Researcher: The target is YPL225W from Candida, possibly just one domain of it, and the starting design is a 71-residue minibinder. How does it sit?

Target: MSQPPIDGENADNLEEIEMQFAVKAVQQAETYWSLLEKVPGSKLKLTKHDDQIFEQLLEDFPEFKEKSKAEVIDENEIKSPQGKTKWREFCEKFKDIEDYNFGTLLRLKASDEYGQDTTMFAVRIQFYAIEIARNKYGLNDWICKSEQSN

Starting design: SLGMSREEAVRLARIMAQILPEDIKREILKFLKRVDKGEVSDEELERFMYRMIRELVKFLKKKIRHFFGLN

Modeller: Every structure and outcome here is computed, and none rests on a binding measurement. The binder lays its first and third helices against the target. Binder Leu12, Ile15, Tyr50, Ile53, Leu56, Val57 and Leu60 cover a helical face bearing target Met19, Ala22, Val23 and Val26. Binder Gln18, Ile19 and Pro21 meet the target loop from Tyr114 to Gln116, while binder Ile64 and Phe67 reach target Phe121 on a strand.

Researcher: Taking the best design so far as the template each time, what does the binder mutation Leu20→Ile do?

Modeller: Leu20, in the loop after helix 1, only grazes target Gln116. The mutant is a poorer predicted binder. Isoleucine makes the same faint contact, but binder Gln18 loses its hold on target Tyr114. Branching next to the backbone may disturb the end of the helix.

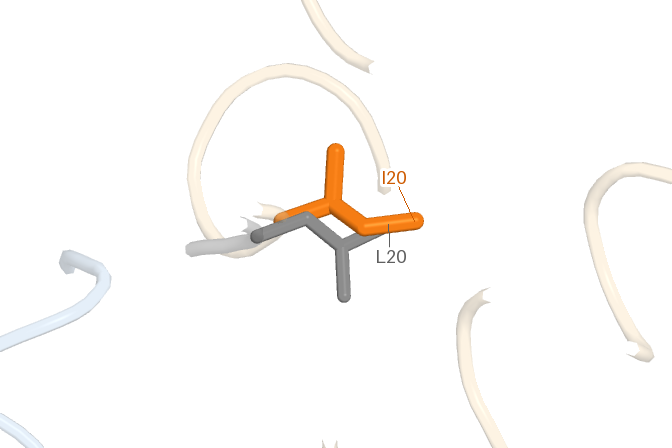
Leu20→Ile, with no target residue near enough to draw; close-ups show old side chains in gray, new ones in orange and target residues in blue. These views use one predicted model apiece and draw its polar contacts as dashes; the text goes by what most predictions agree on, which may be fewer bonds.

Researcher: And Ile15→Met, in helix 1?

Modeller: Ile15 rests on target Val26 and Glu30. This mutant is far superior by the score and becomes the template. Methionine keeps those contacts and reaches target Tyr114, while binder Arg11 gains a salt bridge to target Glu30. The longer, flexible chain probably spans the gap between the target's helix and loop.

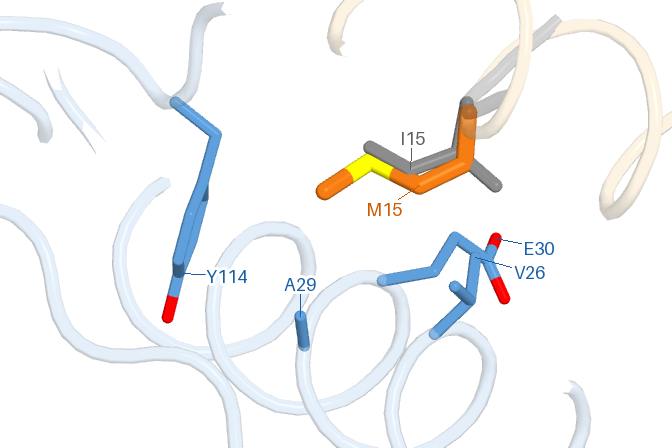
Ile15→Met with target Val26, Ala29, Glu30 and Tyr114.

Researcher: What about Met15→Ile, Gln18→Met and Lys62→Pro together?

Modeller: Met15 has the contacts just described, Gln18 hydrogen-bonds to target Glu113 and the Tyr114 backbone, and Lys62 has no lasting partner. The result is a much poorer predicted binder. Met18 packs on target Trp33 and Tyr114 without those hydrogen bonds, and binder positions 15 and 19 lose target Tyr114. Undoing Met15 probably hurts, and proline may also distort helix 3.

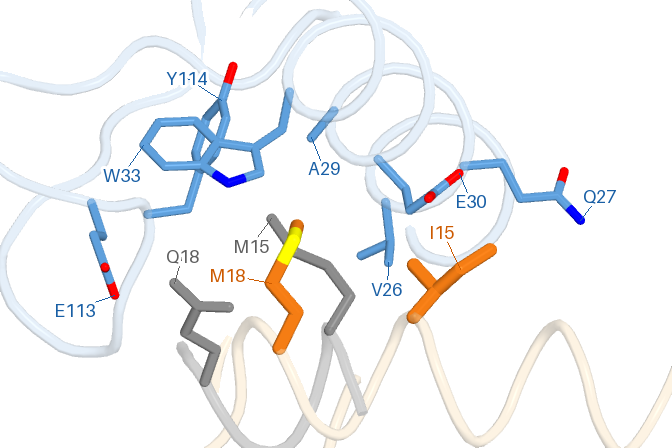
Met15→Ile and Gln18→Met with target Val26, Glu30, Trp33, Glu113 and Tyr114.

Researcher: How do Leu20→Tyr, Ile53→Tyr and Phe68→Met fare?

Modeller: Leu20 skims target Gln116, Ile53 in helix 3 lies on target Met19 and Val23, and Phe68 has no steady contact. By the score, the mutant is far inferior. Tyr53 adds target Val26 and Met68 finds target Phe21, but binder Ile19 leaves target Tyr114 and Gly115. Extra bulk may push the binder off that loop, though no single mutation can be blamed.

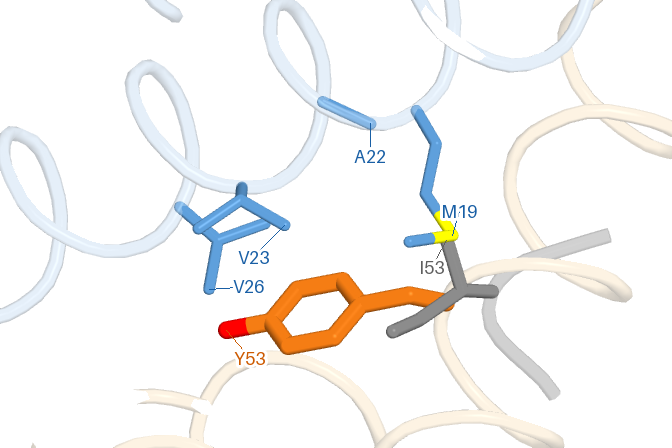
Ile53→Tyr with target Met19, Ala22, Val23 and Val26.

Researcher: Suppose we take Arg11→Glu with Leu20→Phe.

Modeller: Arg11, in helix 1, forms the salt bridge to target Glu30, and Leu20 is peripheral. This is a far poorer predicted binder. Glu11 sets a negative charge beside target Glu30, so repulsion is a likely cause. Phe20 gains no real contact and may share the blame.

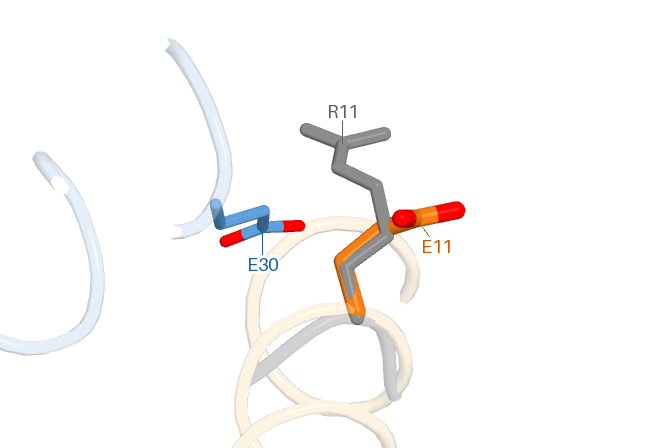
Arg11→Glu with target Glu30.

Researcher: And Arg11→Tyr with Leu60→Phe?

Modeller: Arg11 pairs with target Glu30, while Leu60, in helix 3, touches target Ala22. The mutant comes out inferior by the score. Phe60 extends to target Ala25, Leu105 and Phe121, but Tyr11 can only pack against target Glu30. Losing the salt bridge may outweigh whatever the ring at 60 adds.

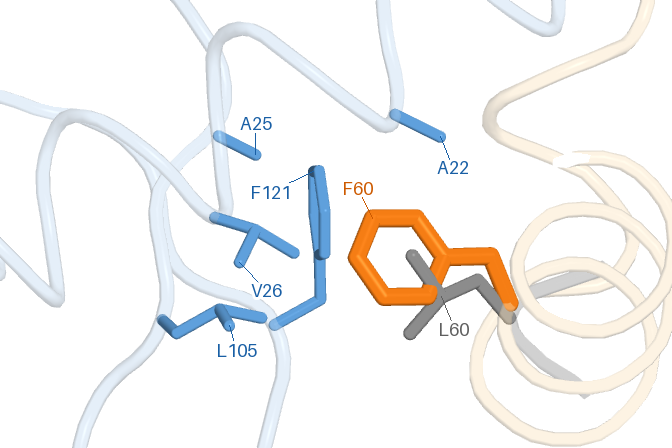
Leu60→Phe with target Ala22, Ala25, Val26, Leu105 and Phe121.

Researcher: What happens with Pro21→Leu, Glu22→Gln and Ile53→Met?

Modeller: Pro21 packs on target Gln116, which Glu22 only brushes, and Ile53 covers target Met19 and Val23. Together they give a much poorer predicted binder. Met53 keeps its partners, but Leu21 hardly reaches target Gln116 and binder Ile19 loses target Tyr114 and Gly115. Proline's rigidity may help hold this binder loop in place.

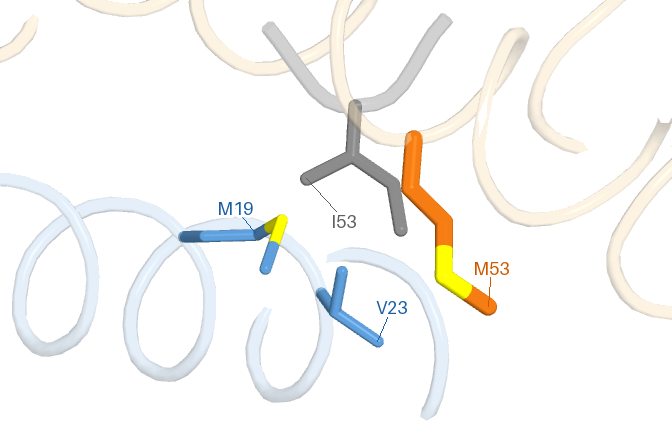
Ile53→Met with target Met19 and Val23.

Researcher: How about Glu22→Pro, Arg54→Lys and Leu60→Tyr?

Modeller: Glu22, at the start of helix 2, is barely in contact. Arg54 forms a salt bridge with target Glu15, and Leu60 touches target Ala22. The mutant is a better predicted binder, and all three mutations enter the template. Tyr60 fits among target Phe21, Ala22, Ala25, Leu105 and Phe121, although Lys54 only grazes target Glu15. Filling that hydrophobic pocket is a plausible reason, but proline might also steady the start of its helix.

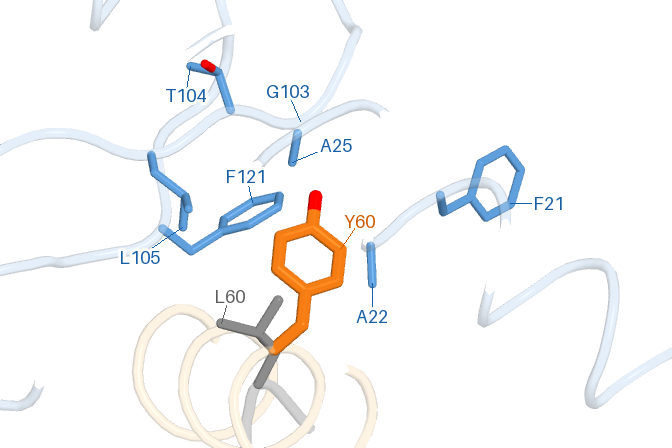
Leu60→Tyr with target Phe21, Ala22, Ala25, Leu105 and Phe121.

Researcher: What do Gln18→Leu, Ile53→Leu and His66→Tyr give?

Modeller: Gln18 hydrogen-bonds to target Glu113 and Tyr114, Ile53 sits on target Met19 and Val23, and His66 hydrogen-bonds to target Lys79. The score ranks this mutant far inferior. Leu53 keeps its partners and Tyr66 touches target Lys79 and Lys84. Leu18 makes only a backbone hydrogen bond to target Gln116, and binder Leu56 loses target Ala22 and Val26. Either the lost polar contacts or the looser central packing could be responsible.

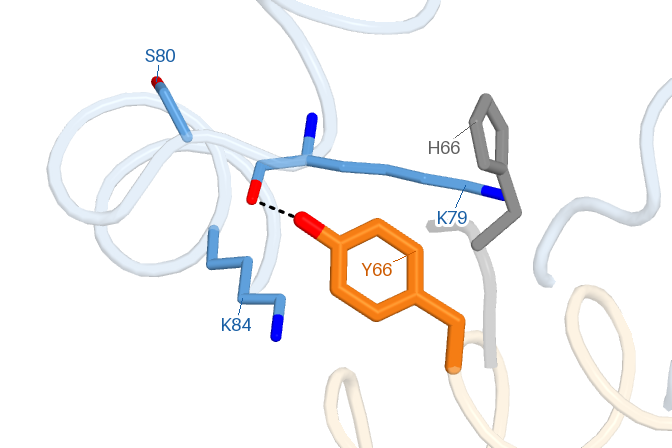
His66→Tyr with target Lys79, Ser80 and Lys84, the old binder laid onto the new pose.

Researcher: And Phe68→Asn alone?

Modeller: Phe68, at the end of helix 3, now just brushes target Lys84. The change yields a poorer predicted binder. Asn68 is equally remote, and binder His66 stops packing on target Lys79. Asparagine is a weak helix former, so the helix end may loosen.

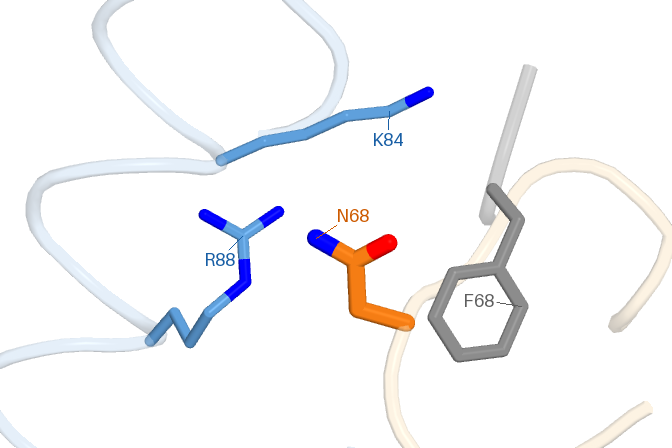
Phe68→Asn with target Lys84 and Arg88, the old binder laid onto the new pose.

Researcher: What of Ile53→Lys, Ile64→Phe and His66→Arg?

Modeller: Ile53 contacts target Met19 and Val23, Ile64 target Phe121, and His66 target Lys79. This one is far inferior by the score. Phe64 adds target Leu105, but Arg66 has no stable partner and Lys53 brings a charge to a hydrophobic patch. That charge may be costly, as may putting arginine near target Lys79.

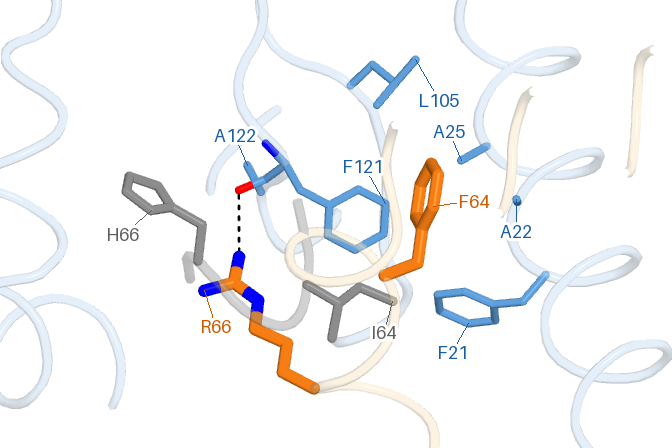
Ile64→Phe and His66→Arg with target Phe21, Leu105 and Phe121, the old binder laid onto the new pose.

Researcher: How does Gln18→Arg with Phe68→Met compare?

Modeller: Gln18 bonds to target Glu113 and the Tyr114 backbone, and Phe68 skims target Lys84. The pair makes a better predicted binder and is carried into the template. Arg18 packs on target Trp33 and forms a salt bridge with target Glu113, while Met68 gains a backbone hydrogen bond to target Lys84. Arginine seems suited to a site both aromatic and acidic, though the credit cannot be divided.

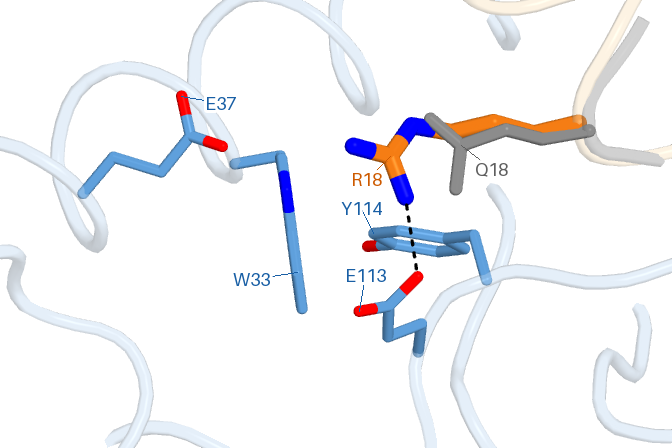
Gln18→Arg with target Trp33, Glu37, Glu113 and Tyr114.

Researcher: And Ile19→Val, Leu20→Ser and Lys30→Glu?

Modeller: Ile19 lies against target Tyr114 and Gly115, Leu20 grazes target Gln116, and Lys30 in helix 2 has no regular contact. The score is about level, so the template stays. Val19 keeps only target Gly115, while binder Arg18 gains a backbone hydrogen bond to target Gln116. Small losses and gains may cancel.

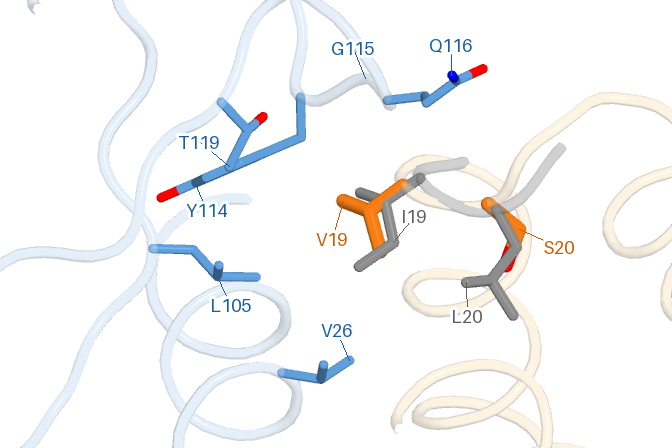
Ile19→Val and Leu20→Ser with target Tyr114, Gly115 and Gln116.

Researcher: What comes of Pro21→Ser, Tyr50→Phe and Phe67→Asn?

Modeller: Pro21 rests on target Gln116, Tyr50 on target Met19, and Phe67 on target Phe121 and Ala122. The mutant is a far poorer predicted binder. Phe50 holds its contact, but Ser21 scarcely touches target Gln116, and Asn67 leaves the strand for target Lys79. A more flexible loop, or a polar group where hydrophobic packing was, could explain it.

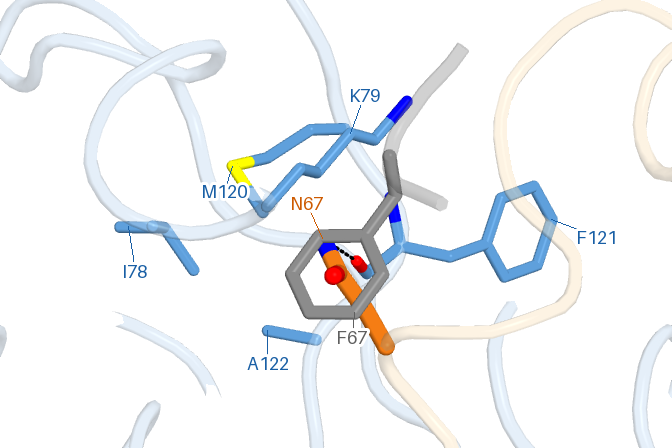
Phe67→Asn with target Lys79, Phe121 and Ala122, the old binder laid onto the new pose.

Researcher: And Met16→Ile by itself?

Modeller: Met16, in helix 1, makes only glancing contact with target Val26. The mutant is inferior by the score. Ile16 touches just as lightly, so the contacts do not explain the drop.

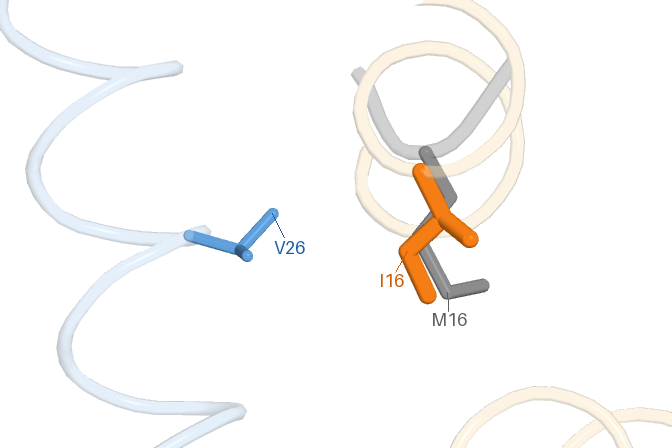
Met16→Ile with target Val26.

Researcher: What about Asp42→Asn, Ile53→Val and Lys61→Arg?

Modeller: Asp42 has no steady partner, Ile53 covers target Met19 and Val23, and Lys61 forms a salt bridge with target Glu18. Predicted binding is essentially unchanged, and the template stands. Val53 keeps the same partners and Arg61 keeps the bridge, so the chemistry seems largely preserved.

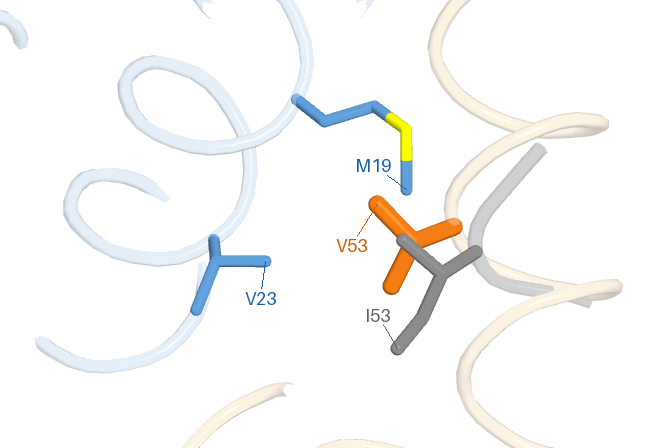
Ile53→Val with target Met19 and Val23.

Researcher: And if Ile19→Val and Ile53→Val are combined?

Modeller: Ile19 meets target Tyr114 and Gly115, and Ile53 target Met19 and Val23. The combination is a poorer predicted binder. Val53 retains its contacts, but Val19 loses target Tyr114 and binder Tyr60 loses target Phe21. Each valine is tolerated in other company, so trimming both may remove too much packing.

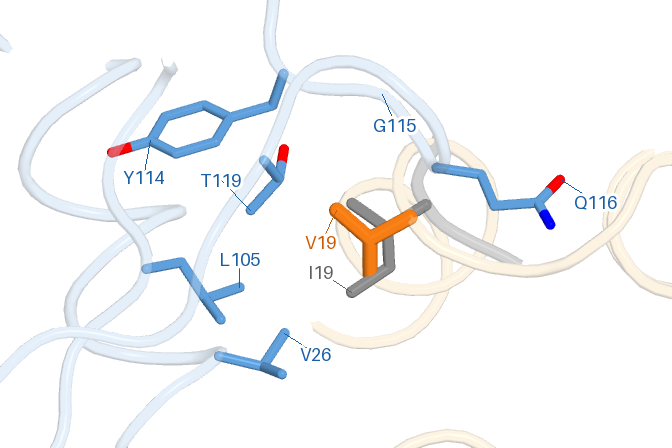
Ile19→Val with target Val26, Tyr114, Gly115 and Gln116.

Researcher: How do Met16→Leu and Phe67→Ala do?

Modeller: Met16 grazes target Val26, and Phe67 packs on target Phe121 and Ala122. The mutant roughly ties with the template, which is kept. Leu16 packs on target Val26, and Ala67 still meets the strand while adding target Phe21. A ring at 67 may be dispensable, unless Leu16 is compensating.

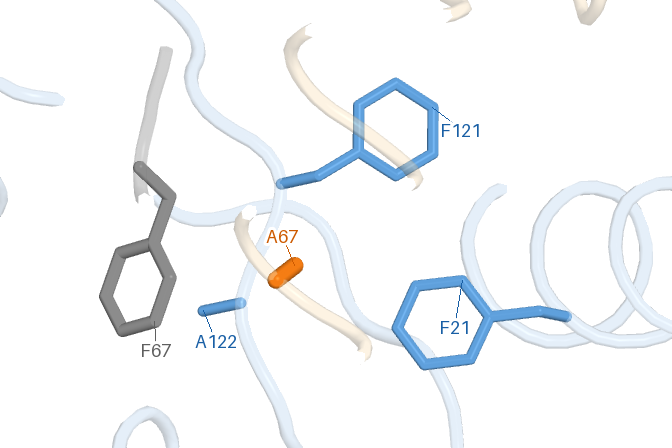
Phe67→Ala with target Phe21, Phe121 and Ala122, the old binder laid onto the new pose.

Researcher: And Met16→Leu with Tyr60→Met?

Modeller: Met16 is marginal, while Tyr60 occupies the pocket between the target's helix and strands. This mutant proves inferior by the score. Leu16 again packs on target Val26, but Met60 keeps only target Ala22 and Phe121. Since Leu16 also appears in a neutral mutant, the emptier pocket is the likelier cause.

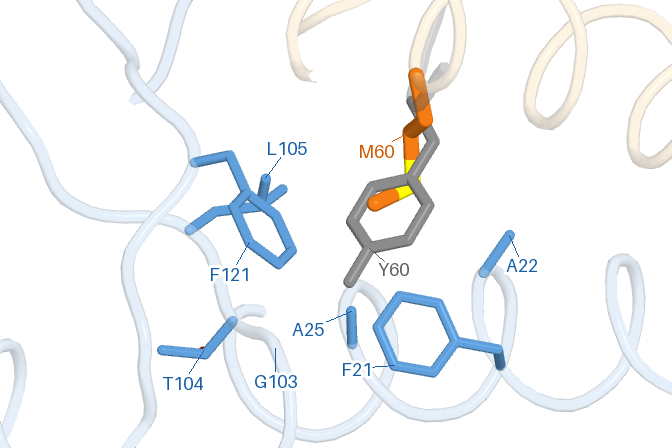
Tyr60→Met with target Phe21, Ala22, Ala25, Leu105 and Phe121.

Researcher: Which design is best overall?

Modeller: The one carrying Ile15→Met, Gln18→Arg, Glu22→Pro, Arg54→Lys, Leu60→Tyr and Phe68→Met. It is a far better predicted binder than the start, and its interface is modelled with confidence.

Final design: SLGMSREEAVRLARMMARILPPDIKREILKFLKRVDKGEVSDEELERFMYRMIKELVKFYKKKIRHFMGLN

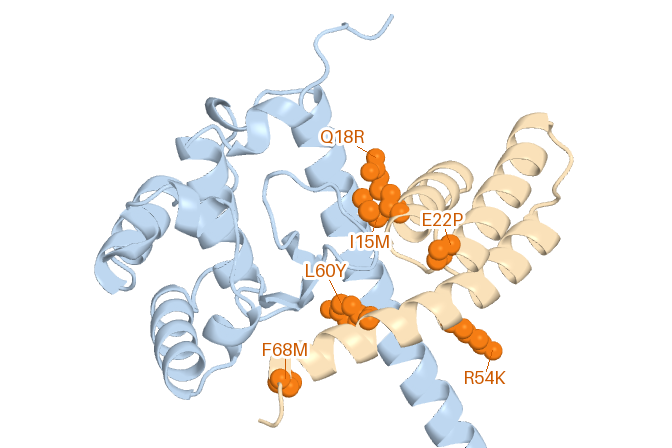
The final complex, with the target pale blue, the binder pale orange and side chains that differ from the start as orange spheres.

Researcher: So what does this target want from a binder?

Modeller: The predictions favor hydrophobic cover along the target helix from Met19 to Val26, supplied by binder Leu12, Tyr50, Ile53, Leu56 and Val57. The clearest gain is methionine at binder position 15, reaching from that helix to target Tyr114. Tyrosine at 60, in the pocket by target Leu105 and Phe121, also appears favored, as do binder Ile19 and Pro21 against the target loop and nonpolar residues at 64 and 67 against the strand.

Around this core, the predictions favor positive charges: binder Arg11 for target Glu30, Arg18 for target Glu113, Lys54 for target Glu15 and Lys61 for target Glu18. They disfavor isoleucine at binder positions 16 and 20, asparagine at 68, and shortening 19 and 53 together. On the weaker evidence of combined mutations, they also argue against an acid at 11, an uncharged hydrophobic residue at 18, charge or bulk at 53, and replacing Pro21 or His66.